The binder, an antibody Fv, covers one face of a helix and a neighbouring loop on a DUF2188 domain-containing protein from the Burkholderia cepacia complex. The helix presents a small hydrophobic patch bordered by charged side chains.

Target: MDHDSFRVGDHEYRFNAVPLTDGGWTTSIVHIDHGKFPPNEQRVDGSKRFATEDDARAHAEVMAHDLAKRQLDETHE

Starting design: VH: EVQLVESGGGLIQPGGSLRLSCSASEFTFSDYYMTWVRQAPGKGLEWVSIILIAGKTYYADSVKGRFSISRDDSRNTLYLQMNSLRAEDTAVYYCARLEFTFKFEDLNFDMEIWGQGTMVTVSS VL: QSALTQPPSASGSPGQSVTISCTGTRSDVRDDLNVSWYQQHPGKAPKLIISETSKRPSGVPARFSGSKSGNRASLTVSGLQTEDEADYYCSSFVYDNFRLVFGTGTKVTVL

The predicted pose of the binder on its target:
Amino acid sequence: MDHDSFRVGDHEYRFNAVPLTDGGWTTSIVHIDHGKFPPNEQRVDGSKRFATEDDARAHAEVMAHDLAKRQLDETHE
Amino acid sequence: EVQLVESGGGLIQPGGSLRLSCSASEFTFSDYYMTWVRQAPGKGLEWVSIILIAGKTYYADSVKGRFSISRDDSRNTLYLQMNSLRAEDTAVYYCARLEFTFKFEDLNFDMEIWGQGTMVTVSS
Amino acid sequence: QSALTQPPSASGSPGQSVTISCTGTRSDVRDDLNVSWYQQHPGKAPKLIISETSKRPSGVPARFSGSKSGNRASLTVSGLQTEDEADYYCSSFVYDNFRLVFGTGTKVTVL
Repeated sequence: MDHDSFRVGDHEYRFNAVPLTDGGWTTSIVHIDHGKFPPNEQRVDGSKRFATEDDARAHAEVMAHDLAKRQLDETHE
Repeated sequence: EVQLVESGGGLIQPGGSLRLSCSASEFTFSDYYMTWVRQAPGKGLEWVSIILIAGKTYYADSVKGRFSISRDDSRNTLYLQMNSLRAEDTAVYYCARLEFTFKFEDLNFDMEIWGQGTMVTVSS
Repeated sequence: QSALTQPPSASGSPGQSVTISCTGTRSDVRDDLNVSWYQQHPGKAPKLIISETSKRPSGVPARFSGSKSGNRASLTVSGLQTEDEADYYCSSFVYDNFRLVFGTGTKVTVL
């Protein structure tokens, strides 16, 4: 298990806190589908602002797990 | 069936230490956020601590610096290390499995599965 | 300083309705309140009865309903039955410092 990412089958989710120019932090997820050639990479940004990097990273983790759950629900494997 | 079983409670003097365990069965433990909740005799529920899937931890102000939550995913076990215990820590301690809800980025957590609780008494 | 305040008690006769409030009064509680409700019988662990302010988990009787307006959420128990005599707690997530909080609790008595 990696602090900043996890993998479910062919799908990799990297979650991060991103600093804002006016202060604070927001969330960003990079979803990589390794089942495609070349691998399909998409970025999903959160809309909430957090006071600390730690809080933003914790929320980004939840957001990544939500994306993974929705991806898993769409599969028939 | 899905189950959580707490253990490790008992009688301890102020300033002492205890380690609580929460044994999980019949679900993939590593997929879930986990929490500790306590209840003093005759009082309401008080959130104690949460541990995230990647291992980040957060604490109620009343226990910061004294309590440490941890998980061992290979043993399906949640822990609460309690140090520098005080009389106000006397309570039944529950572990609970969390399910998050995240519609429109509106995060909340449900404590869907609870253990039976283990009693901690801090008294001279 | 509880972030969520509930009345300490409520009561009703069988067949009546009881409504319990849960009010976010601290500045660190979110403006658009989203709560879960828990029922606790004496000597037992709490049980989730309302999720996402108004959704009933499977197996929870339809007489339990939840709603919200602003910083106030409500649990209504209609058609009150003797087994509804219990303690009730709201709970919510607080974004600042990734915390969970419980309401102060309400003891419901069936007369």

Numbering is sequential along each chain, and residues labelled heavy or light belong to the binder. All structures and outcomes here come from computer prediction, with nothing measured. Each mutant is built on and compared with the reference, the best design so far.

The first replacement is heavy Ala54 to Ser, in CDR-H2, where the backbone hydrogen-bonds to target Glu61. The Ser form is predicted to perform better and becomes the reference. It keeps that bond and adds a second to Glu61, which probably explains the gain even though heavy Tyr58 loses a bond to target Asp55.

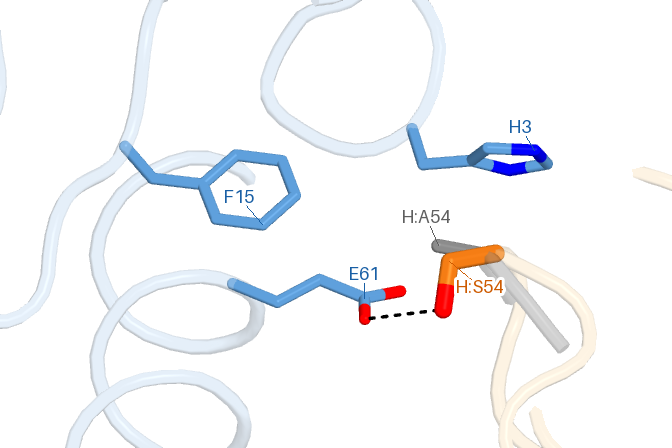
Heavy Ala54 to Ser near target His3, Phe15 and Glu61, with the old side chain gray, the new one orange and target residues blue. Only one of the repeated predictions is pictured each time, with dashes for its possible hydrogen bonds; the description keeps to bonds found in a majority of the models.

Next come heavy Phe100 to Asp, heavy Glu105 to Tyr and light Phe98 to Leu. Phe100 lies against target Val62, His65 and Asp66, Glu105 against the target loop from Gly46 to Lys48, and Phe98 against target Ala58 and Val62. Predicted binding comes out far weaker, and the complex cannot be modelled reliably. A carboxylate beside target Asp66 could be repulsive, but any of the three might be responsible.

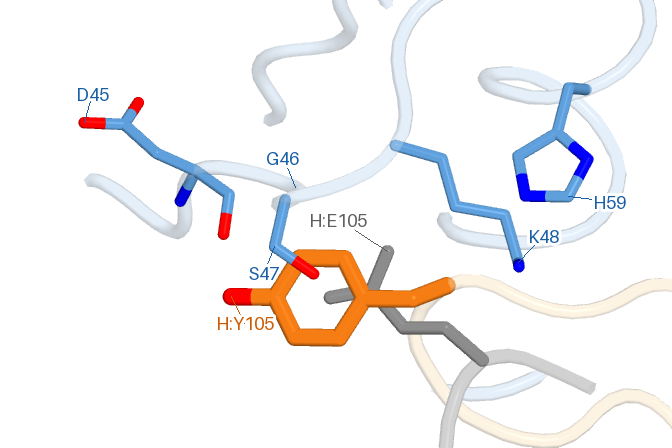
Heavy Glu105 to Tyr, overlaid on the reference pose, with target Asp45 to Lys48 and His59.

Heavy Leu107 to Val shortens a CDR-H3 side chain resting on target His59 and Val62. This is predicted to leave a much poorer binder. Valine touches the same two residues, and heavy Asp106 even gains a salt bridge to target Lys48, so the contacts don't explain the drop. Perhaps leucine's extra reach fills the space better.

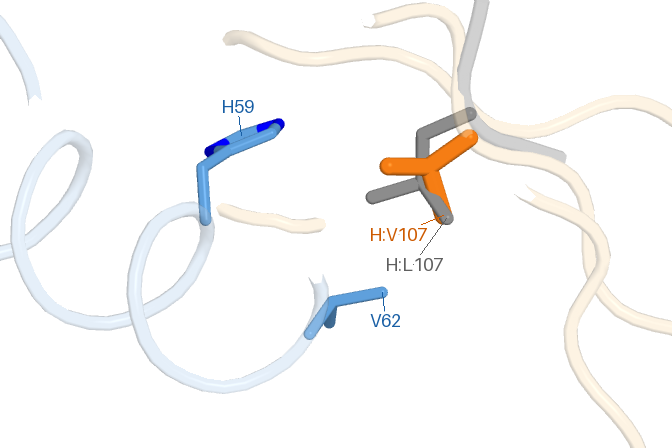
Heavy Leu107 to Val beside target His59 and Val62.

Another mutant combines heavy Tyr33 to His, Lys56 to Met and Phe100 to Leu. Tyr33 hydrogen-bonds to target Glu61 and touches Val62, Lys56 touches target Ala58, and Phe100 covers target Val62, His65 and Asp66. The set is computed to reduce affinity sharply, and no dependable pose emerges. Shrinking two aromatic side chains around Val62 is a plausible cause, though neither change is isolated.

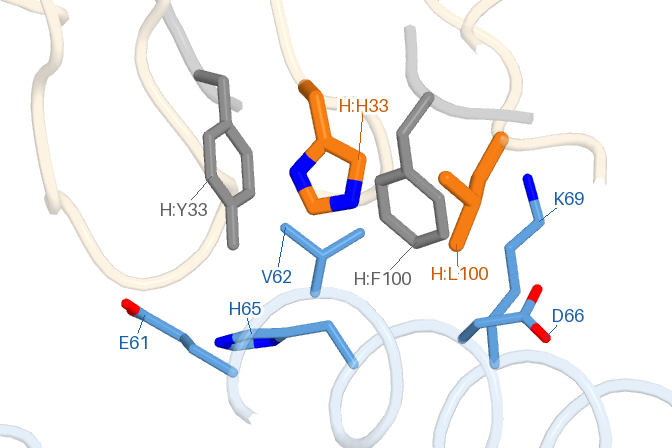
Heavy Phe100 to Leu and Tyr33 to His with target Glu61, Val62, His65, Asp66 and Lys69.

Heavy Leu107 to Ser puts a small polar group at the contact with target His59 and Val62. The Ser form is predicted to perform far worse, with its placement on the target uncertain. Together with the valine result, this suggests the site needs a hydrophobic side chain of leucine's length.

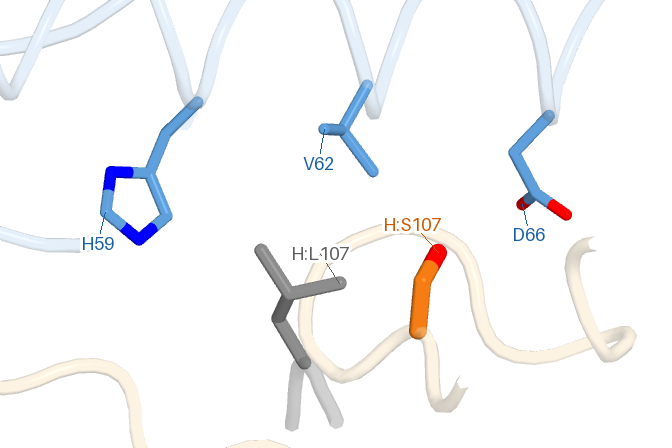
Heavy Leu107 to Ser near target His59, Val62 and Asp66.

Now pair heavy Tyr58 to Phe with heavy Phe102 to Val. Tyr58 hydrogen-bonds to the backbone of target Asp54 and touches Ala58, while Phe102 spans target His59, Val62, Met63 and Asp66. Modelled binding comes out stronger, and both replacements join the reference. Phe58 rests on Asp54 and Ala58, while Val102 keeps Met63 and Asp66 and gains a backbone hydrogen bond to target Arg70. The smaller residue may let CDR-H3 settle more comfortably, but the credit belongs to the pair.

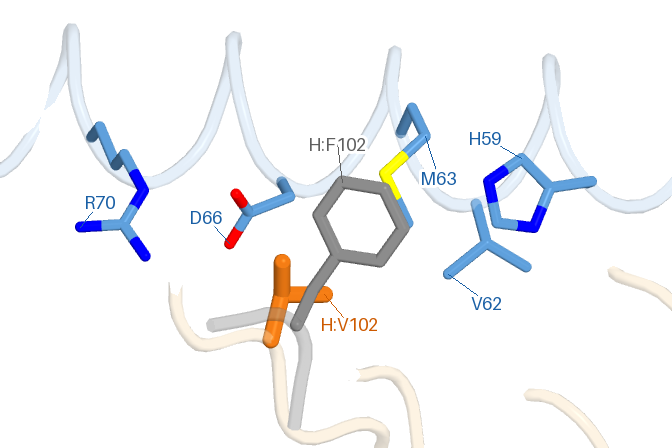
Heavy Phe102 to Val with target His59, Val62, Met63, Asp66 and Arg70.

Heavy Ser54 to Tyr and heavy Phe58 to Val alter the two bonds to target Glu61 and the contact with target Asp54 and Ala58, respectively. They are predicted to leave a much poorer binder. Tyr54 reaches target His3 and Phe6, but Val58 only grazes Ala58, and heavy Tyr33, Ile53 and position 54 all lose their hydrogen bonds to Glu61. The new peripheral contacts apparently cannot make up for a looser hold on the helix.

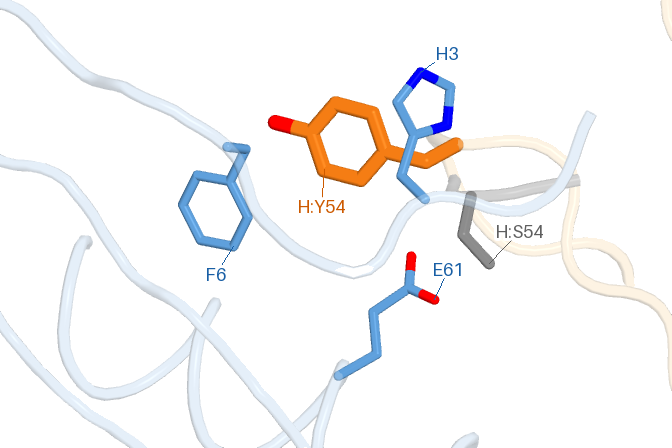
Heavy Ser54 to Tyr with target His3, Phe6 and Glu61.

Light Phe98 to Ile changes a CDR-L3 ring that sits on target Ala58 and Val62. The computed effect is a large reduction in affinity. Isoleucine keeps Ala58 and picks up target Asp55 but no longer reaches Val62, and heavy Val102 loses its bond to target Arg70. The broad ring probably covers the hydrophobic patch in a way this branched side chain cannot.

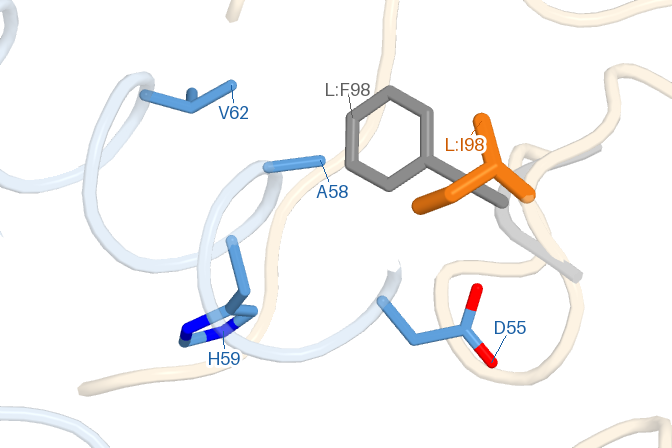
Light Phe98 to Ile with target Asp55, Ala58, His59 and Val62.

Heavy Phe58 to Leu with light Phe98 to Leu changes two rings that share target Ala58, one also touching Asp54 and the other Val62. The double mutant is predicted to perform far worse and yields no trustworthy pose. Both sites stay hydrophobic, so size and shape seem to matter for at least one.

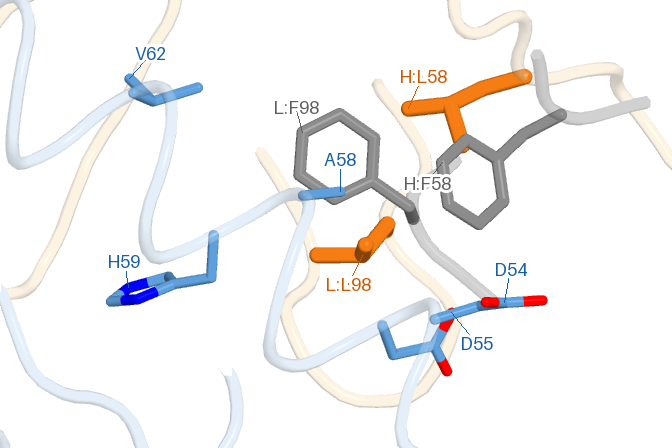
Light Phe98 to Leu and heavy Phe58 to Leu with target Asp54, Asp55, Ala58, His59 and Val62.

Heavy Ser54 to Tyr returns, now with light Tyr95 to Asp. Ser54 bonds to target Glu61, and Tyr95 lies against target Lys48, Phe50 and His59. Predicted binding comes out about equal, so the reference stays. Tyr54 nestles among target His3, Phe6, Phe15, Glu61 and His65, and light Asp95 forms a salt bridge with Lys48. Tyrosine can therefore be accommodated at heavy 54, which casts suspicion on heavy Val58 in the earlier pairing, although a gain and a loss could be cancelling here.

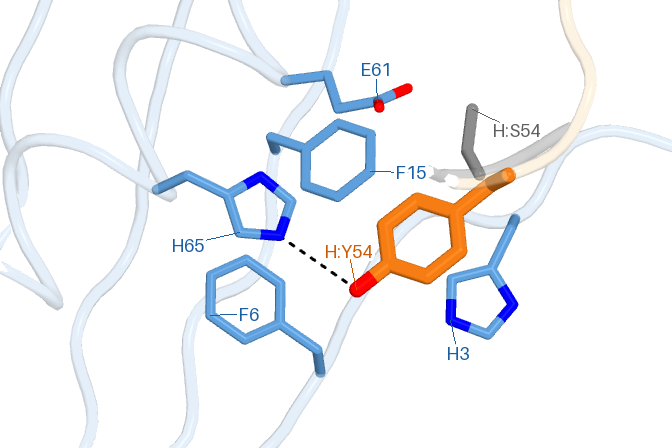
Heavy Ser54 to Tyr with target His3, Phe6, Phe15, Glu61 and His65.

Then come heavy Lys56 to Ala, light Tyr95 to Glu and light Asn97 to Gly. In the current reference, Lys56 forms a salt bridge with target Asp4 but also sits near the like charge of target Arg57. Tyr95 touches target Lys48, Phe50 and His59, and the Asn97 backbone bonds to target Asp55. The trio is predicted to give a better binder and is carried forward. Ala56 makes no lasting contact, Gly97 keeps the backbone bond, and light Glu95 and heavy Asp106 both form salt bridges with Lys48. Heavy Glu105 adds backbone bonds to Lys48 and His59, while heavy Val102 releases target Arg70. Better charge matching is a reasonable explanation, without singling out one replacement.

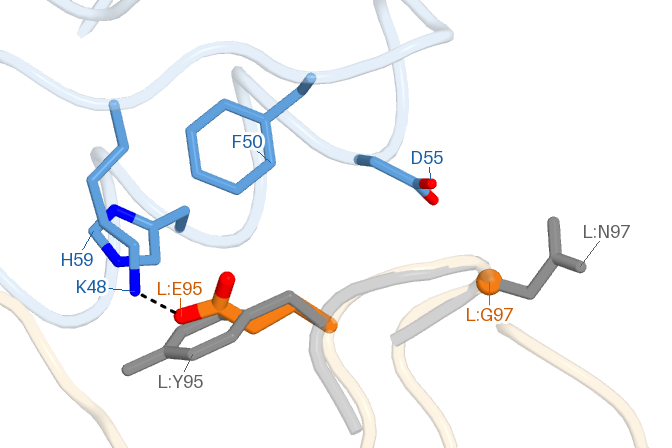
Light Tyr95 to Glu and Asn97 to Gly with target Lys48, Phe50, Asp55 and His59.

The next mutant has heavy Leu52 to Ile, Phe104 to Tyr and Glu105 to Tyr. Leu52 contacts target Ala58 and Glu61, Phe104 brushes target Met63, and Glu105 hydrogen-bonds to target Ser47, Lys48 and His59. The combination is computed to lower affinity greatly. Ile52 keeps the same partners, Tyr104 has no persistent contact, Tyr105 retains only Lys48, and heavy Tyr33 stops packing against target Glu61. Bulk at 105 or altered branching at 52 could be the trouble.

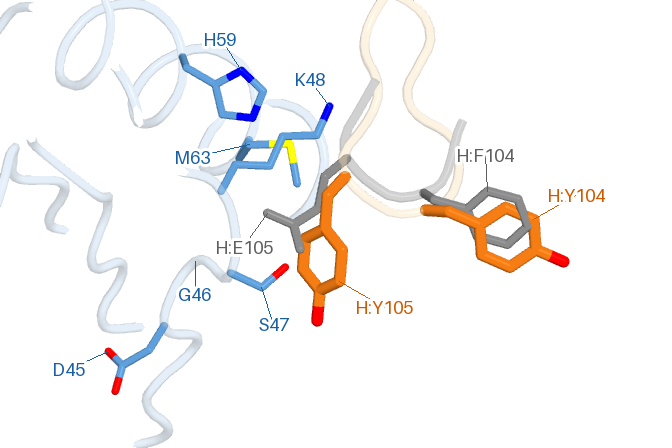
Heavy Glu105 to Tyr and Phe104 to Tyr with target Asp45 to Lys48, His59 and Met63.

Heavy Glu99 to Arg reverses a charge that pairs with target Lys69. The Arg form is predicted to perform on a par with the reference and is not kept. Arginine finds no stable partner, so the lost salt bridge probably contributes little, as is common for ion pairs exposed to water.

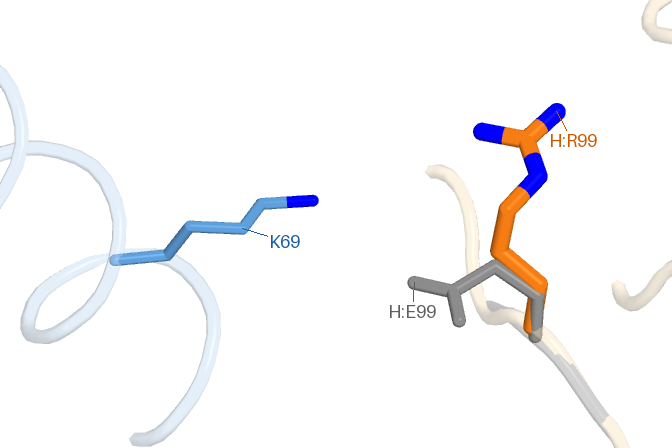
Heavy Glu99 to Arg near target Lys69.

Heavy Phe58 to Arg and heavy Phe100 to Asn put polar groups in place of rings, the first touching target Asp54 and Ala58, the second target Val62, His65, Asp66 and Lys69. Modelled binding comes out weaker. Arg58 forms a salt bridge with target Asp55, but Asn100 touches only Val62, and heavy Tyr33 lets go of target Glu61. The new ion pair seems insufficient to repay the lost packing.

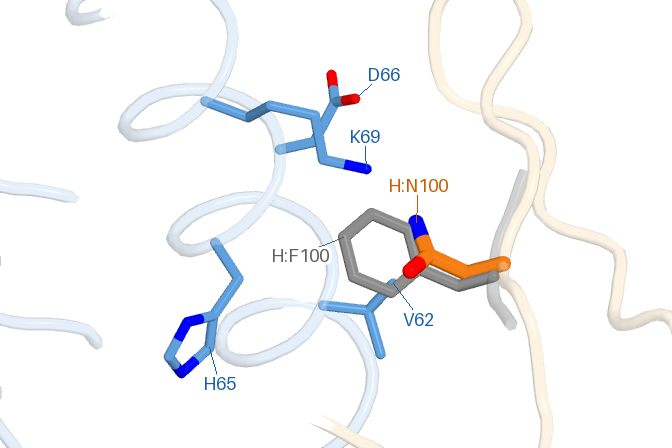
Heavy Phe100 to Asn with target Val62, His65, Asp66 and Lys69.

Heavy Glu105 to Thr shortens the residue that lies along target Gly46 to Lys48 and bonds to Ser47, Lys48 and His59. Binding is predicted to be essentially unchanged, and the reference stands. Threonine keeps only the packing and backbone bond with Lys48. Heavy Tyr105 kept those same contacts, so losing the Ser47 bonds is unlikely to explain that mutant's large drop.

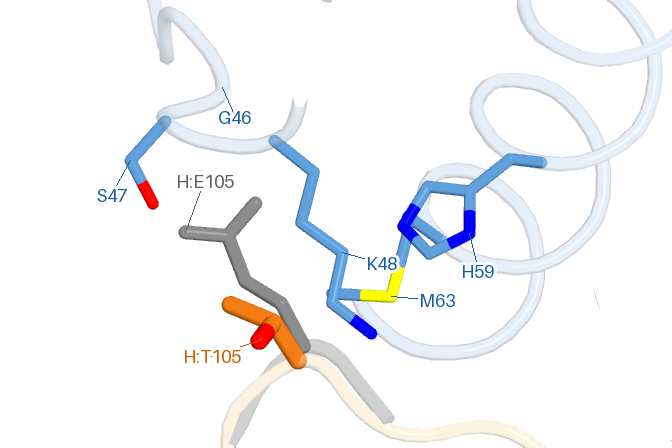
Heavy Glu105 to Thr with target Gly46, Ser47, Lys48, His59 and Met63.

The best design overall carries heavy Ser54, Ala56, Phe58 and Val102 with light Glu95 and Gly97. It is predicted to bind far better than the start, with a confidently modelled interface.

Final design: VH: EVQLVESGGGLIQPGGSLRLSCSASEFTFSDYYMTWVRQAPGKGLEWVSIILISGATFYADSVKGRFSISRDDSRNTLYLQMNSLRAEDTAVYYCARLEFTVKFEDLNFDMEIWGQGTMVTVSS VL: QSALTQPPSASGSPGQSVTISCTGTRSDVRDDLNVSWYQQHPGKAPKLIISETSKRPSGVPARFSGSKSGNRASLTVSGLQTEDEADYYCSSFVEDGFRLVFGTGTKVTVL

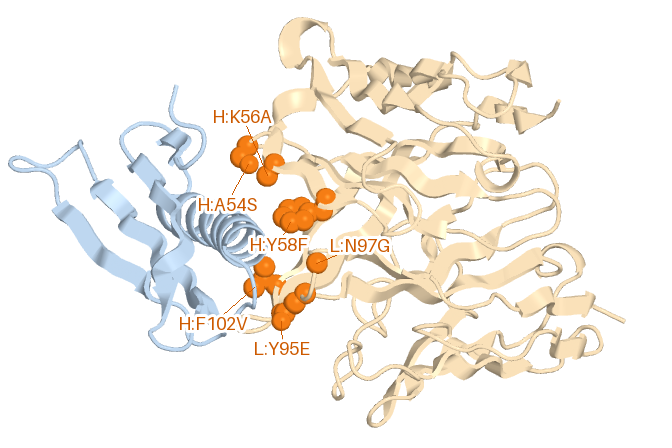
The final complex, with the target pale blue, the binder pale orange and side chains that differ from the start as orange spheres.

The predictions favor hydrophobic cover over target Ala58, His59 and Val62. Heavy Leu107 and light Phe98 are the clearest cases, since single replacements at either cause large predicted losses. Rings at heavy 58 and 100 also look preferable, though that evidence comes from combined mutants. Target Glu61 is best served by hydrogen-bond donors, namely heavy Tyr33, Ser54 and the CDR-H2 backbone.

Around that centre, the favored design has an acidic residue at light 95 facing target Lys48, and small residues at heavy 56, heavy 102 and light 97. Heavy 99 tolerates arginine and heavy 105 threonine, while tyrosine at 105 appears only in mutants predicted to be much weaker. Above all, the models argue against shrinking the central hydrophobic side chains or making them polar, even when a new salt bridge comes in exchange.